# Side-chain choices for a minibinder against a bacterial HicB family protein

A phenylalanine stood out in the binding site of this bacterial HicB family protein. It sat on a strand, in a surface that also took in an aspartate-rich turn and one face of a helix. A 92-residue minibinder met that surface with its second and third helices.

Target sequence: MKMKTNDAFDGFTIELFKDTDGDWLARFEELPNVSAFGNSPEKALQELQQAWTLMKESYISHNQSIPLAPSRKEYSGQFNVRVDKRVHRALVLEALRAKISLNALVSQKLTLSVNNEKSSYSS

Starting binder sequence: SDKKITKELREELEELEKDMNKVMAEYRKTGVMPRPDVFSAAGMLLSLLTKNGHPEAARKIKVLFRKAMKPDADLLEIFKEILKLVKEVLKL

Folding the sequences together gives this model.
Amino acid sequence: MKMKTNDAFDGFTIELFKDTDGDWLARFEELPNVSAFGNSPEKALQELQQAWTLMKESYISHNQSIPLAPSRKEYSGQFNVRVDKRVHRALVLEALRAKISLNALVSQKLTLSVNNEKSSYSS
Amino acid sequence: SDKKITKELREELEELEKDMNKVMAEYRKTGVMPRPDVFSAAGMLLSLLTKNGHPEAARKIKVLFRKAMKPDADLLEIFKEILKLVKEVLKL
């Protein structure tokens, strides 16, 4: 939970680049129809923010959901997986040795795996 | 200079044209051209043209984008001009 409500781009990833005419283009990577341009990086970002604001107002006025950035979607934390029977057995035995539930062990392993993967969107 | 389009760009423009025709069909039913649909079409075309090196067409869509930003914009006319530009680029 949590997120400051004043993030102008609501968690979307912004691509910003200069074209051959010297204009700066800005767009949402995840939703590239949200695009704008200007004669400076700052102007392009201002125009992108205005375009996004107008689109959000229109979604609201038409009783449509505003698209969420993937980083902002709510996830329950609950899901199903199918694993090799030998992996399943190994996890059960390790959990028994550690005196924790299978769920706790798997959660710990997934947390470590995700944190070790530097899977950020940045360069 | 605006050269022949690639197969990949052609496929994306054809999908954009298909989506825009759906918007026109909805407009004929409702009489409303929603500003987000105009911005969505313009933004997608701008993105495709600049990413694929079509600067002359990109200049044309930039003009239409600026017109669409104005509060008193004729959104239906601008949408039609965007669709015309999509069709022109598809002939390259």
């Amino acid at each position: 939970m949590k997120m400051k409500t004043n993030d102008a781009f609501d968690g979307f990833t912004i691509e910003l680049f200069k074209d051959t005419d010297g204009d700066w283009l800005a767009r949402f990577e995840e939703l590239p129809n949200v695009s704008a341009f200007g004669n400076s990086p700052e102007k392009a970002l201002q125009e992108l923010q205005q375009a996004w604001t107008l689109m959000k107002e229109s979604y609201i006025s038409h009783n449509q959901s505003i698209p969420l950035a993937p980083s902002r979607k709510e996830y329950s934390g609950q899901f199903n997986v199918r694993v090799d029977k030998r992996v399943h057995r190994a996890l059960v035995l390790e959990a028994l040795r550690a005196k924790i539930s299978l769920n706790a062990l798997v959660s710990q392993k997934l947390t470590l795996s995700v944190n070790n993967e530097k899977s950020s969107y940045s360069s | 200079s605006d050269k022949k389009i690639t197969k990949e760009l052609r496929e994306e423009l054809e999908e954009l044209e298909k989506d825009m025709n759906k918007v026109m069909a909805e407009y004929r039913k409702t009489g409303v051209m929603p500003r987000p649909d105009v911005f969505s079409a313009a933004g997608m075309l701008l993105s495709l043209l600049t990413k694929n090196g079509h600067p002359e067409a990109a200049r044309k869509i930039k003009v239409l984008f600026r017109k669409a930003m104005k509060p008193d914009a004729d959104l239906l006319e601008i949408f039609k001009e965007i669709l015309k530009l999509v069709k022109e680029v598809l002939k390259l």

All structures and binding effects described here were computed, so none should be taken as an experimental result.

That phenylalanine, target F37, was contacted by K62, F65 and R66 from binder helix 3. Binder helix 2 ran from the target's helix, around L54 and M55, past N33 to the strand residues L25 and R27. Each variant was built on the best design so far and compared with it, and substitutions always refer to the binder.

## K62→F

With K62→F, predicted binding went sharply downward. On helix 3, the lysine had formed salt bridges with target D19 and D23 while resting against F37. The variant could not be placed reliably on the target, so its contacts were unknown. A phenyl ring cannot pair with carboxylates, which made the missing charge a likely cause.

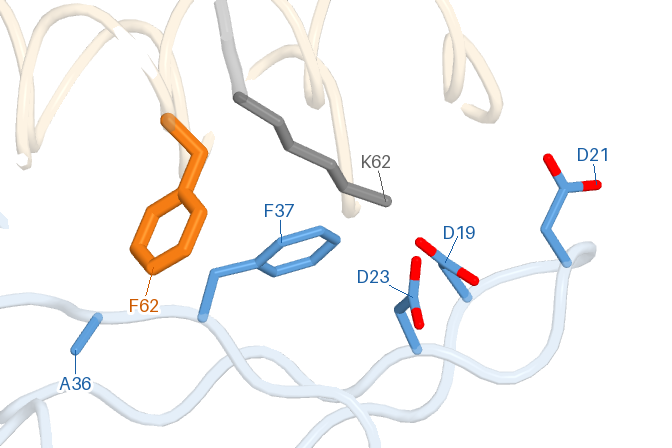
K62→F near target D19, D21, D23 and F37, with the old side chain in gray, the new one in orange and target residues in blue. Only one of the repeated predictions is pictured each time, with dashes for its possible hydrogen bonds; the text goes by what most predictions agree on, which may be fewer bonds.

## L46→I

Set against the starting design, the L46→I variant was inferior in modelled binding. This helix 2 leucine had leaned on target L25, whereas isoleucine touched target F37 instead, and binder T50 lost L25 too. Branching nearer the backbone probably gave a poorer fit to the strands, despite the identical size.

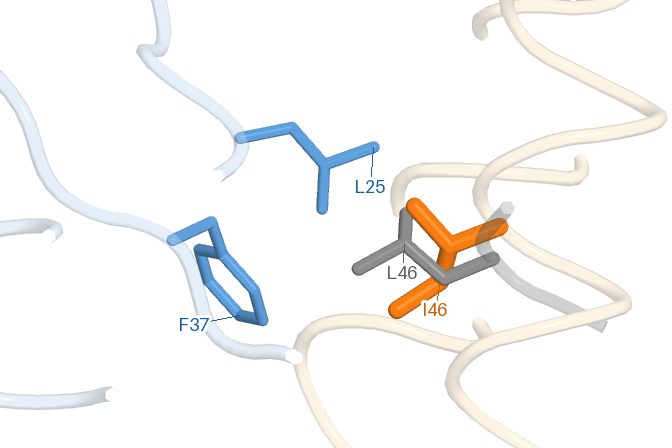
L46→I beside target L25 and F37.

## F39→L and G53→K

Together, F39→L and G53→K strengthened predicted binding. On helix 2, F39 had lain against target A51 and L54. The smaller leucine met target M55, and binder L46 picked up target A36. Binder position 53, in a loop, made no lasting contact as either glycine or lysine. A better fit against the target's helix was plausible, but neither substitution was tested alone. Both were carried forward.

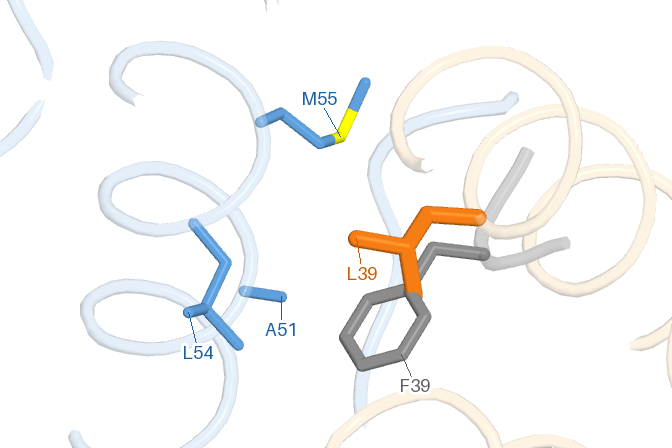
F39→L with target A51, L54 and M55.

## G43→E

For G43→E, the model returned impaired binding. The backbone of this helix 2 glycine had hydrogen-bonded to target S35. Glutamate instead pressed against target P32 and N33, and the binder shifted, gaining contacts with the target's helix while binder L46 lost target L25 and A36. The close approach to the strand apparently left little room for a long side chain.

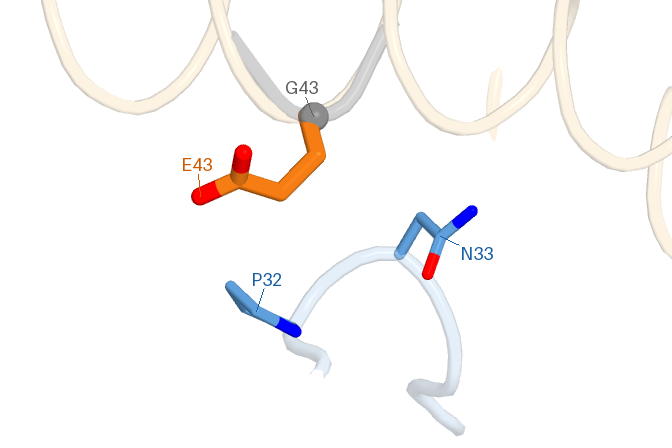
G43→E near target P32 and N33, with the old binder laid onto the new pose.

## M44→L

M44→L moved predicted binding in neither direction. Both side chains reached from helix 2 to the target's loop residue N33, suggesting that either could supply this contact. Binder L46 lost target A36, and binder R66 lost a salt bridge to target E47, without evident cost. Methionine stayed.

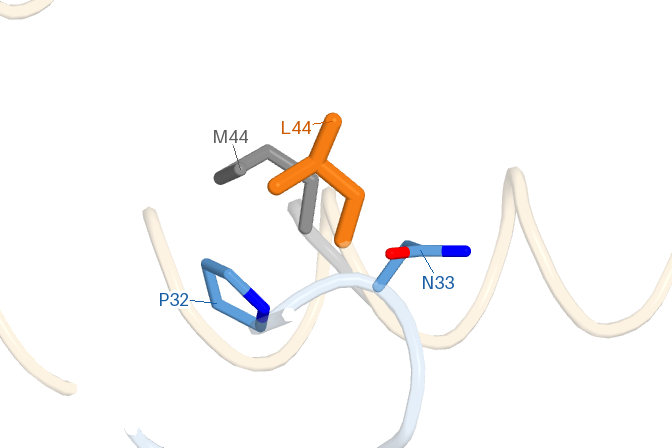
M44→L next to target P32 and N33.

## L46→M and M69→N

The variant with L46→M and M69→N was computed to bind less well than the best design so far. Methionine at 46 lay along target S35, A36 and F37 but gave up L25. On helix 3, M69 had covered target Q50, A51 and L54, where the shorter, polar asparagine found no steady partner. Either loss of nonpolar packing could have been responsible.

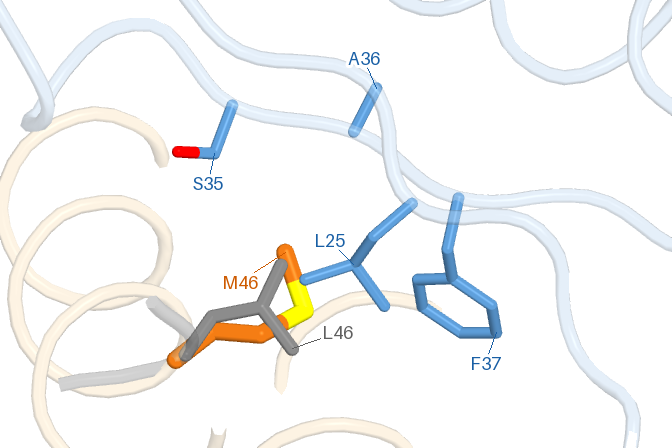
L46→M among target L25, S35, A36 and F37.

## K51→L

K51→L greatly strengthened predicted binding. The lysine on helix 2 had held its positive charge close to target R27, while leucine settled against target F17 and L25. The substitution probably did two jobs, removing a repulsion and covering a hydrophobic patch. Binder M44 also gained target P32, and binder L46 gained target F37. This became the best design so far.

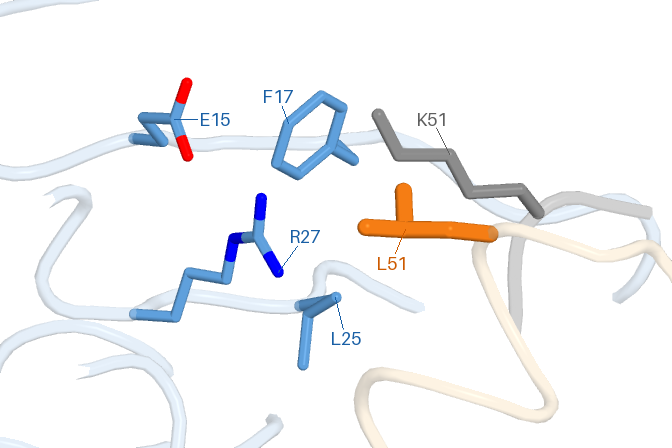
K51→L with target E15, F17, L25 and R27.

## S47→E

The model gave S47→E severely impaired binding. The helix 2 serine had hydrogen-bonded to target R27, and glutamate made a salt bridge with the same arginine, which looked attractive on paper. However, binder L46 lost target A36 and binder L51 lost target L25. Fitting a larger, charged group here seemed to cost more in neighboring packing than the ion pair repaid.

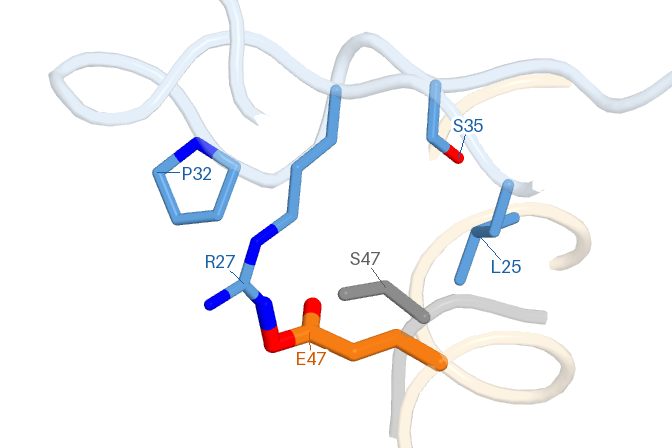
S47→E near target L25, R27, P32 and S35.

## L46→Y

After L46→Y, computed binding fell steeply. Leucine had nestled among target L25, A36 and F37. Tyrosine kept L25 and F37 and added a hydrogen bond to target D19, but lost A36, while binder L39 came off target L54. The ring may have been too bulky for the helix to sit as before.

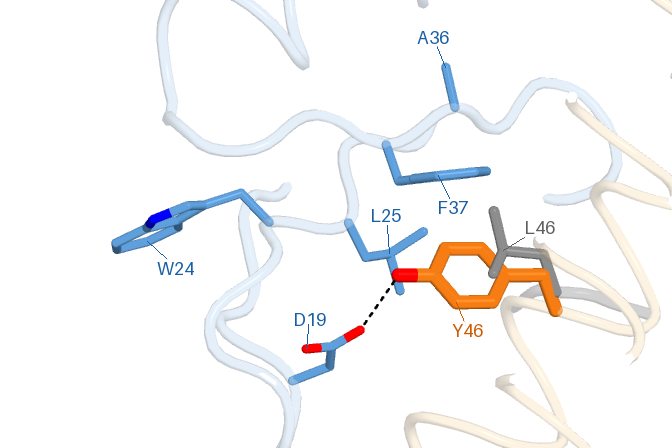
L46→Y with target D19, L25, A36 and F37.

## L51→E

Compared with the best design so far, the L51→E variant had inferior predicted binding. Glutamate exchanged leucine's contacts with target F17 and L25 for a salt bridge to target R27. This suggested that leucine had offered more than relief from lysine's repulsion, since even a complementary charge did not match it.

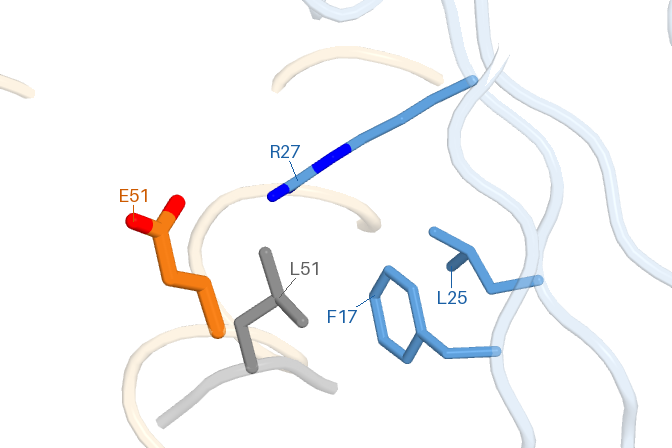
L51→E beside target F17, L25 and R27.

## S40→L

S40→L left modelled binding essentially unchanged. On helix 2, serine had hydrogen-bonded to target N33, whereas leucine rested against N33 and reached target M55. The added packing may have offset the lost bond. Serine was retained.

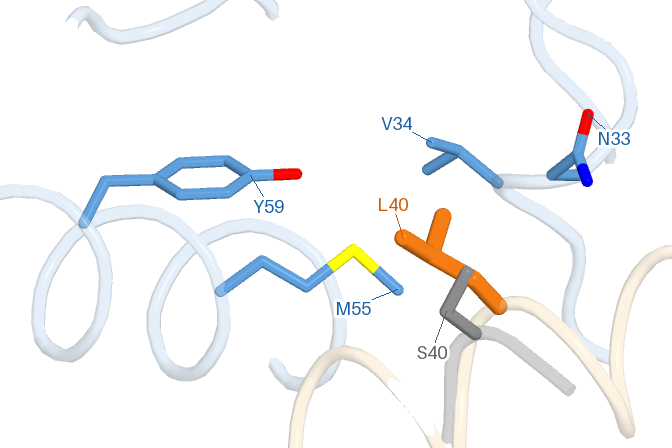
S40→L with target N33, V34, M55 and Y59.

## K62→R

The prediction for K62→R was impaired binding. Arginine preserved lysine's salt bridges to target D19 and D23 and its contact with F37, and also paired with target D21. It no longer packed against D23, and binder L39 moved from target L54 to M55. These contacts did not clearly explain the decline, but positive charge alone was evidently not enough.

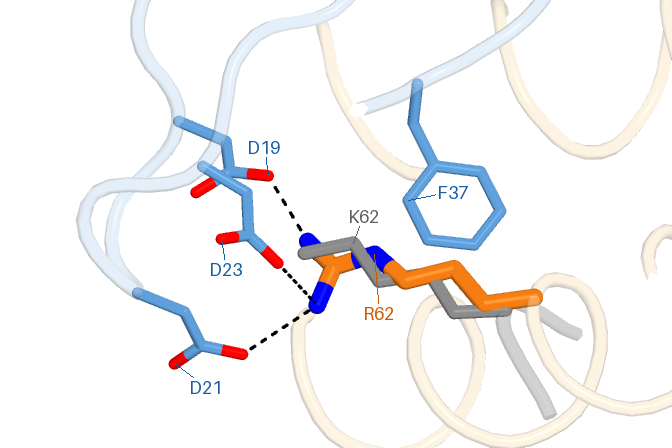
K62→R among target D19, D21, D23 and F37.

## L46→D and L51→F

With L46→D and L51→F combined, expected binding dropped a long way. Between them, the leucines had covered target F17, L25, A36 and F37, and the variant yielded no trustworthy arrangement to compare. A carboxylate in the nonpolar surroundings of position 46 was the likelier culprit, although the substitutions were not separated.

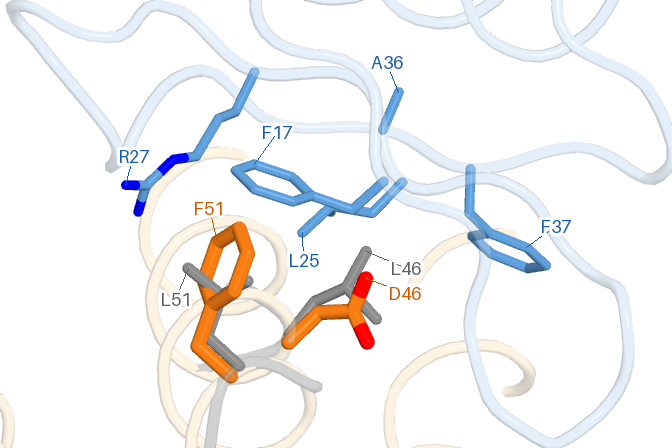
L46→D and L51→F near target F17, L25, R27, A36 and F37, with the variant laid onto the earlier design's pose.

## T50→V and A58→T

The variant carrying T50→V and A58→T was indistinguishable in predicted binding from the best design so far. Valine on helix 2 kept threonine's contact with target L25 and added D19. On helix 3, A58 had made no stable contact, and threonine only grazed target D19. Binder L51 lost target L25, so small gains and losses may have cancelled. Neither substitution was kept.

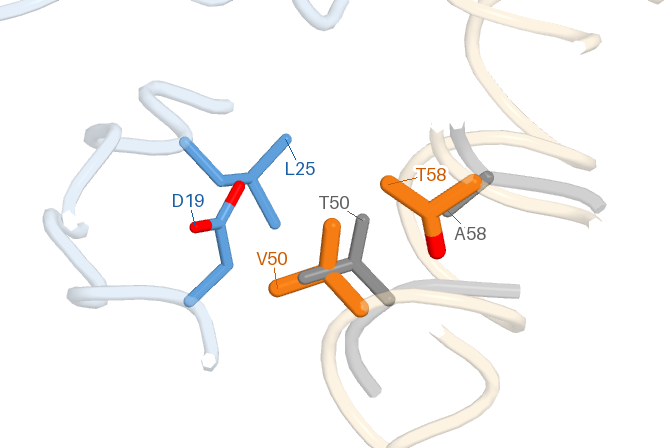
T50→V and A58→T beside target D19 and L25.

## L46→V and M69→S

L46→V with M69→S greatly weakened computed binding. Of leucine's target partners L25, A36 and F37, valine held only F37. Serine lost methionine's contacts with target Q50 and L54, and binder L39 also parted from L54. Shortening both side chains probably left the interface underfilled, though the share due to each was unknown.

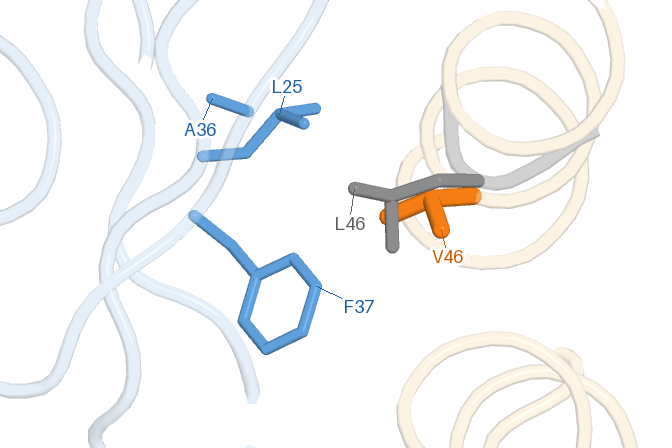
L46→V with target L25, A36 and F37.

## S40→Q and L51→R

For S40→Q plus L51→R, the model reported heavily impaired binding. Glutamine traded serine's hydrogen bond for packing against target N33 and M55, much as the tolerated leucine had. Arginine left target F17 and L25 and merely brushed the like-charged R27. The resemblance to the original lysine pointed toward position 51, without excluding a cost from glutamine.

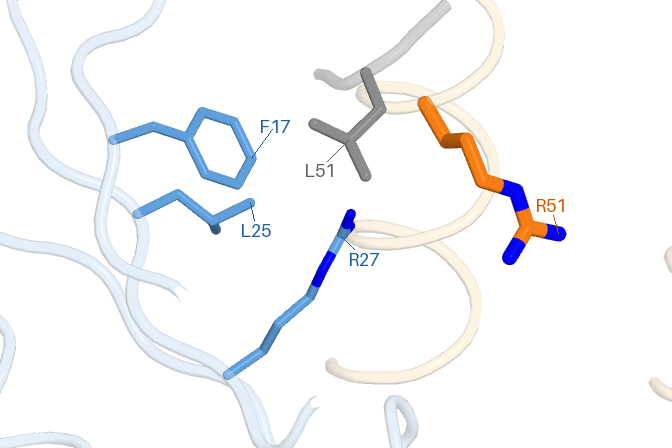
L51→R near target F17, L25 and R27.

## P36→H

P36→H sent predicted binding upward. Near the start of helix 2, proline had touched target M55 and S58. Histidine kept those contacts, extended to target Y59 and H62, and hydrogen-bonded to target S58 and Q64, with a backbone bond to S58 as well. Nearby, binder P34 met target H62, the backbone of binder R35 bonded to target S58, and binder L39 gained target M55.

A ring able both to pack and to hydrogen-bond seemed well suited to this partly aromatic, partly polar end of the target's helix. Removing proline may also have let the backbone adjust. The substitution was carried forward.

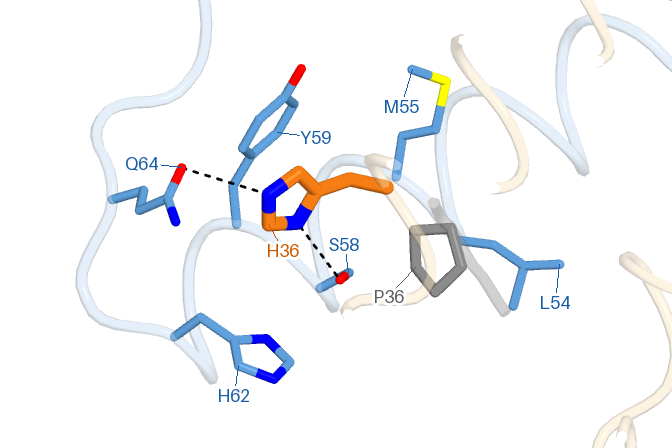
P36→H with target M55, S58, Y59, H62 and Q64.

## P34→M and F65→Y

Against the best design so far, the variant with P34→M and F65→Y came out level in modelled binding. Binder loop position 34 touched target H62 with either side chain. On helix 3, tyrosine lay over target S35, A36 and F37 as phenylalanine had, adding a hydrogen bond to the S35 backbone. Binder H36 lost target H62 and binder L46 lost target S35, perhaps balancing that gain. Neither substitution was adopted.

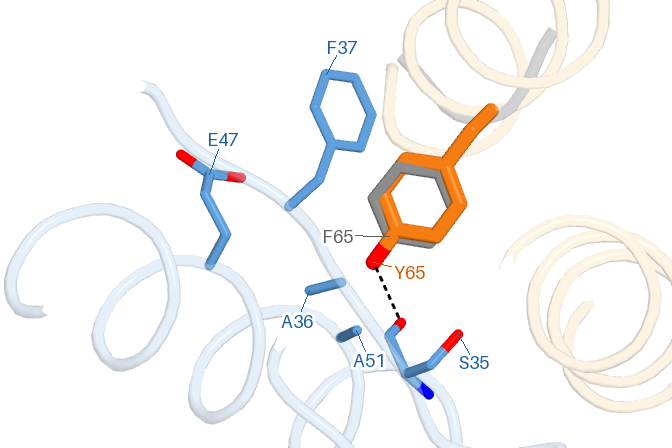
F65→Y beside target S35, A36 and F37.

## L51→Y

L51→Y left predicted binding about where it was. Tyrosine kept leucine's contact with target F17 but not L25, while binder T50 gained F17. Unlike the charged residues tried here, an uncharged ring apparently covered the patch well enough. Leucine remained.

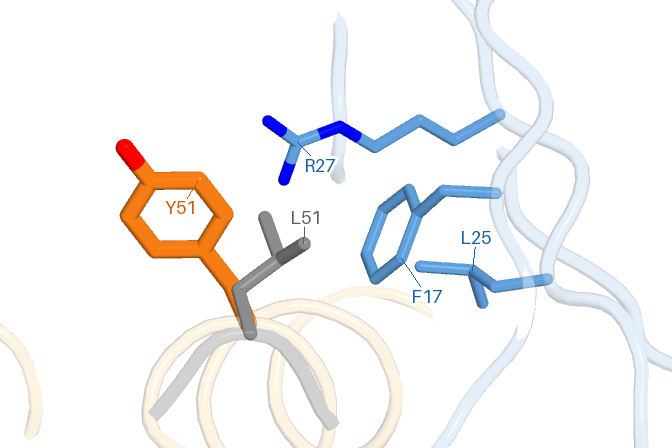
L51→Y with target F17, L25 and R27.

## The resulting design and what the target wanted

The best design overall carried P36→H, F39→L, K51→L and G53→K. It was predicted to bind far better than the start, and its interface was modelled with confidence.

Final binder sequence: SDKKITKELREELEELEKDMNKVMAEYRKTGVMPRHDVLSAAGMLLSLLTLNKHPEAARKIKVLFRKAMKPDADLLEIFKEILKLVKEVLKL

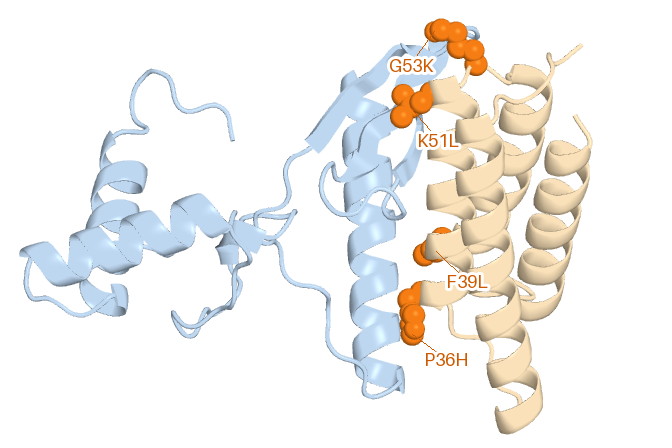
The whole final complex, with the target in pale blue, the binder in pale orange and side chains that differ from the start as orange spheres.

Over the target's strands, the predictions favored closely fitted hydrophobic side chains. Binder position 46 did best as leucine, against target L25, S35, A36 and F37, and every variant that replaced it fared worse. Binder position 51 suited leucine or tyrosine against target F17. Between and beside these, the small binder residues G43 and S47 were preferred to glutamate, hydrogen-bonding to target S35 and R27 respectively.

At the target's acidic turn, the predictions favored lysine at binder position 62, even over arginine. Along the target's helix, they favored histidine at binder position 36, with L39 and M69 supported only by paired substitutions. Binder positions 40 and 44 tolerated leucine, while paired variants tolerated valine at 50 and tyrosine at 65, whose ring lay over target F37.

The changes to avoid, by these predictions, were a charge of either sign at binder position 51, glutamate at 43 or 47, a different shape at 46, and loss of the lysine at 62. A new salt bridge or hydrogen bond did not improve computed binding when it came at the expense of the surrounding hydrophobic packing.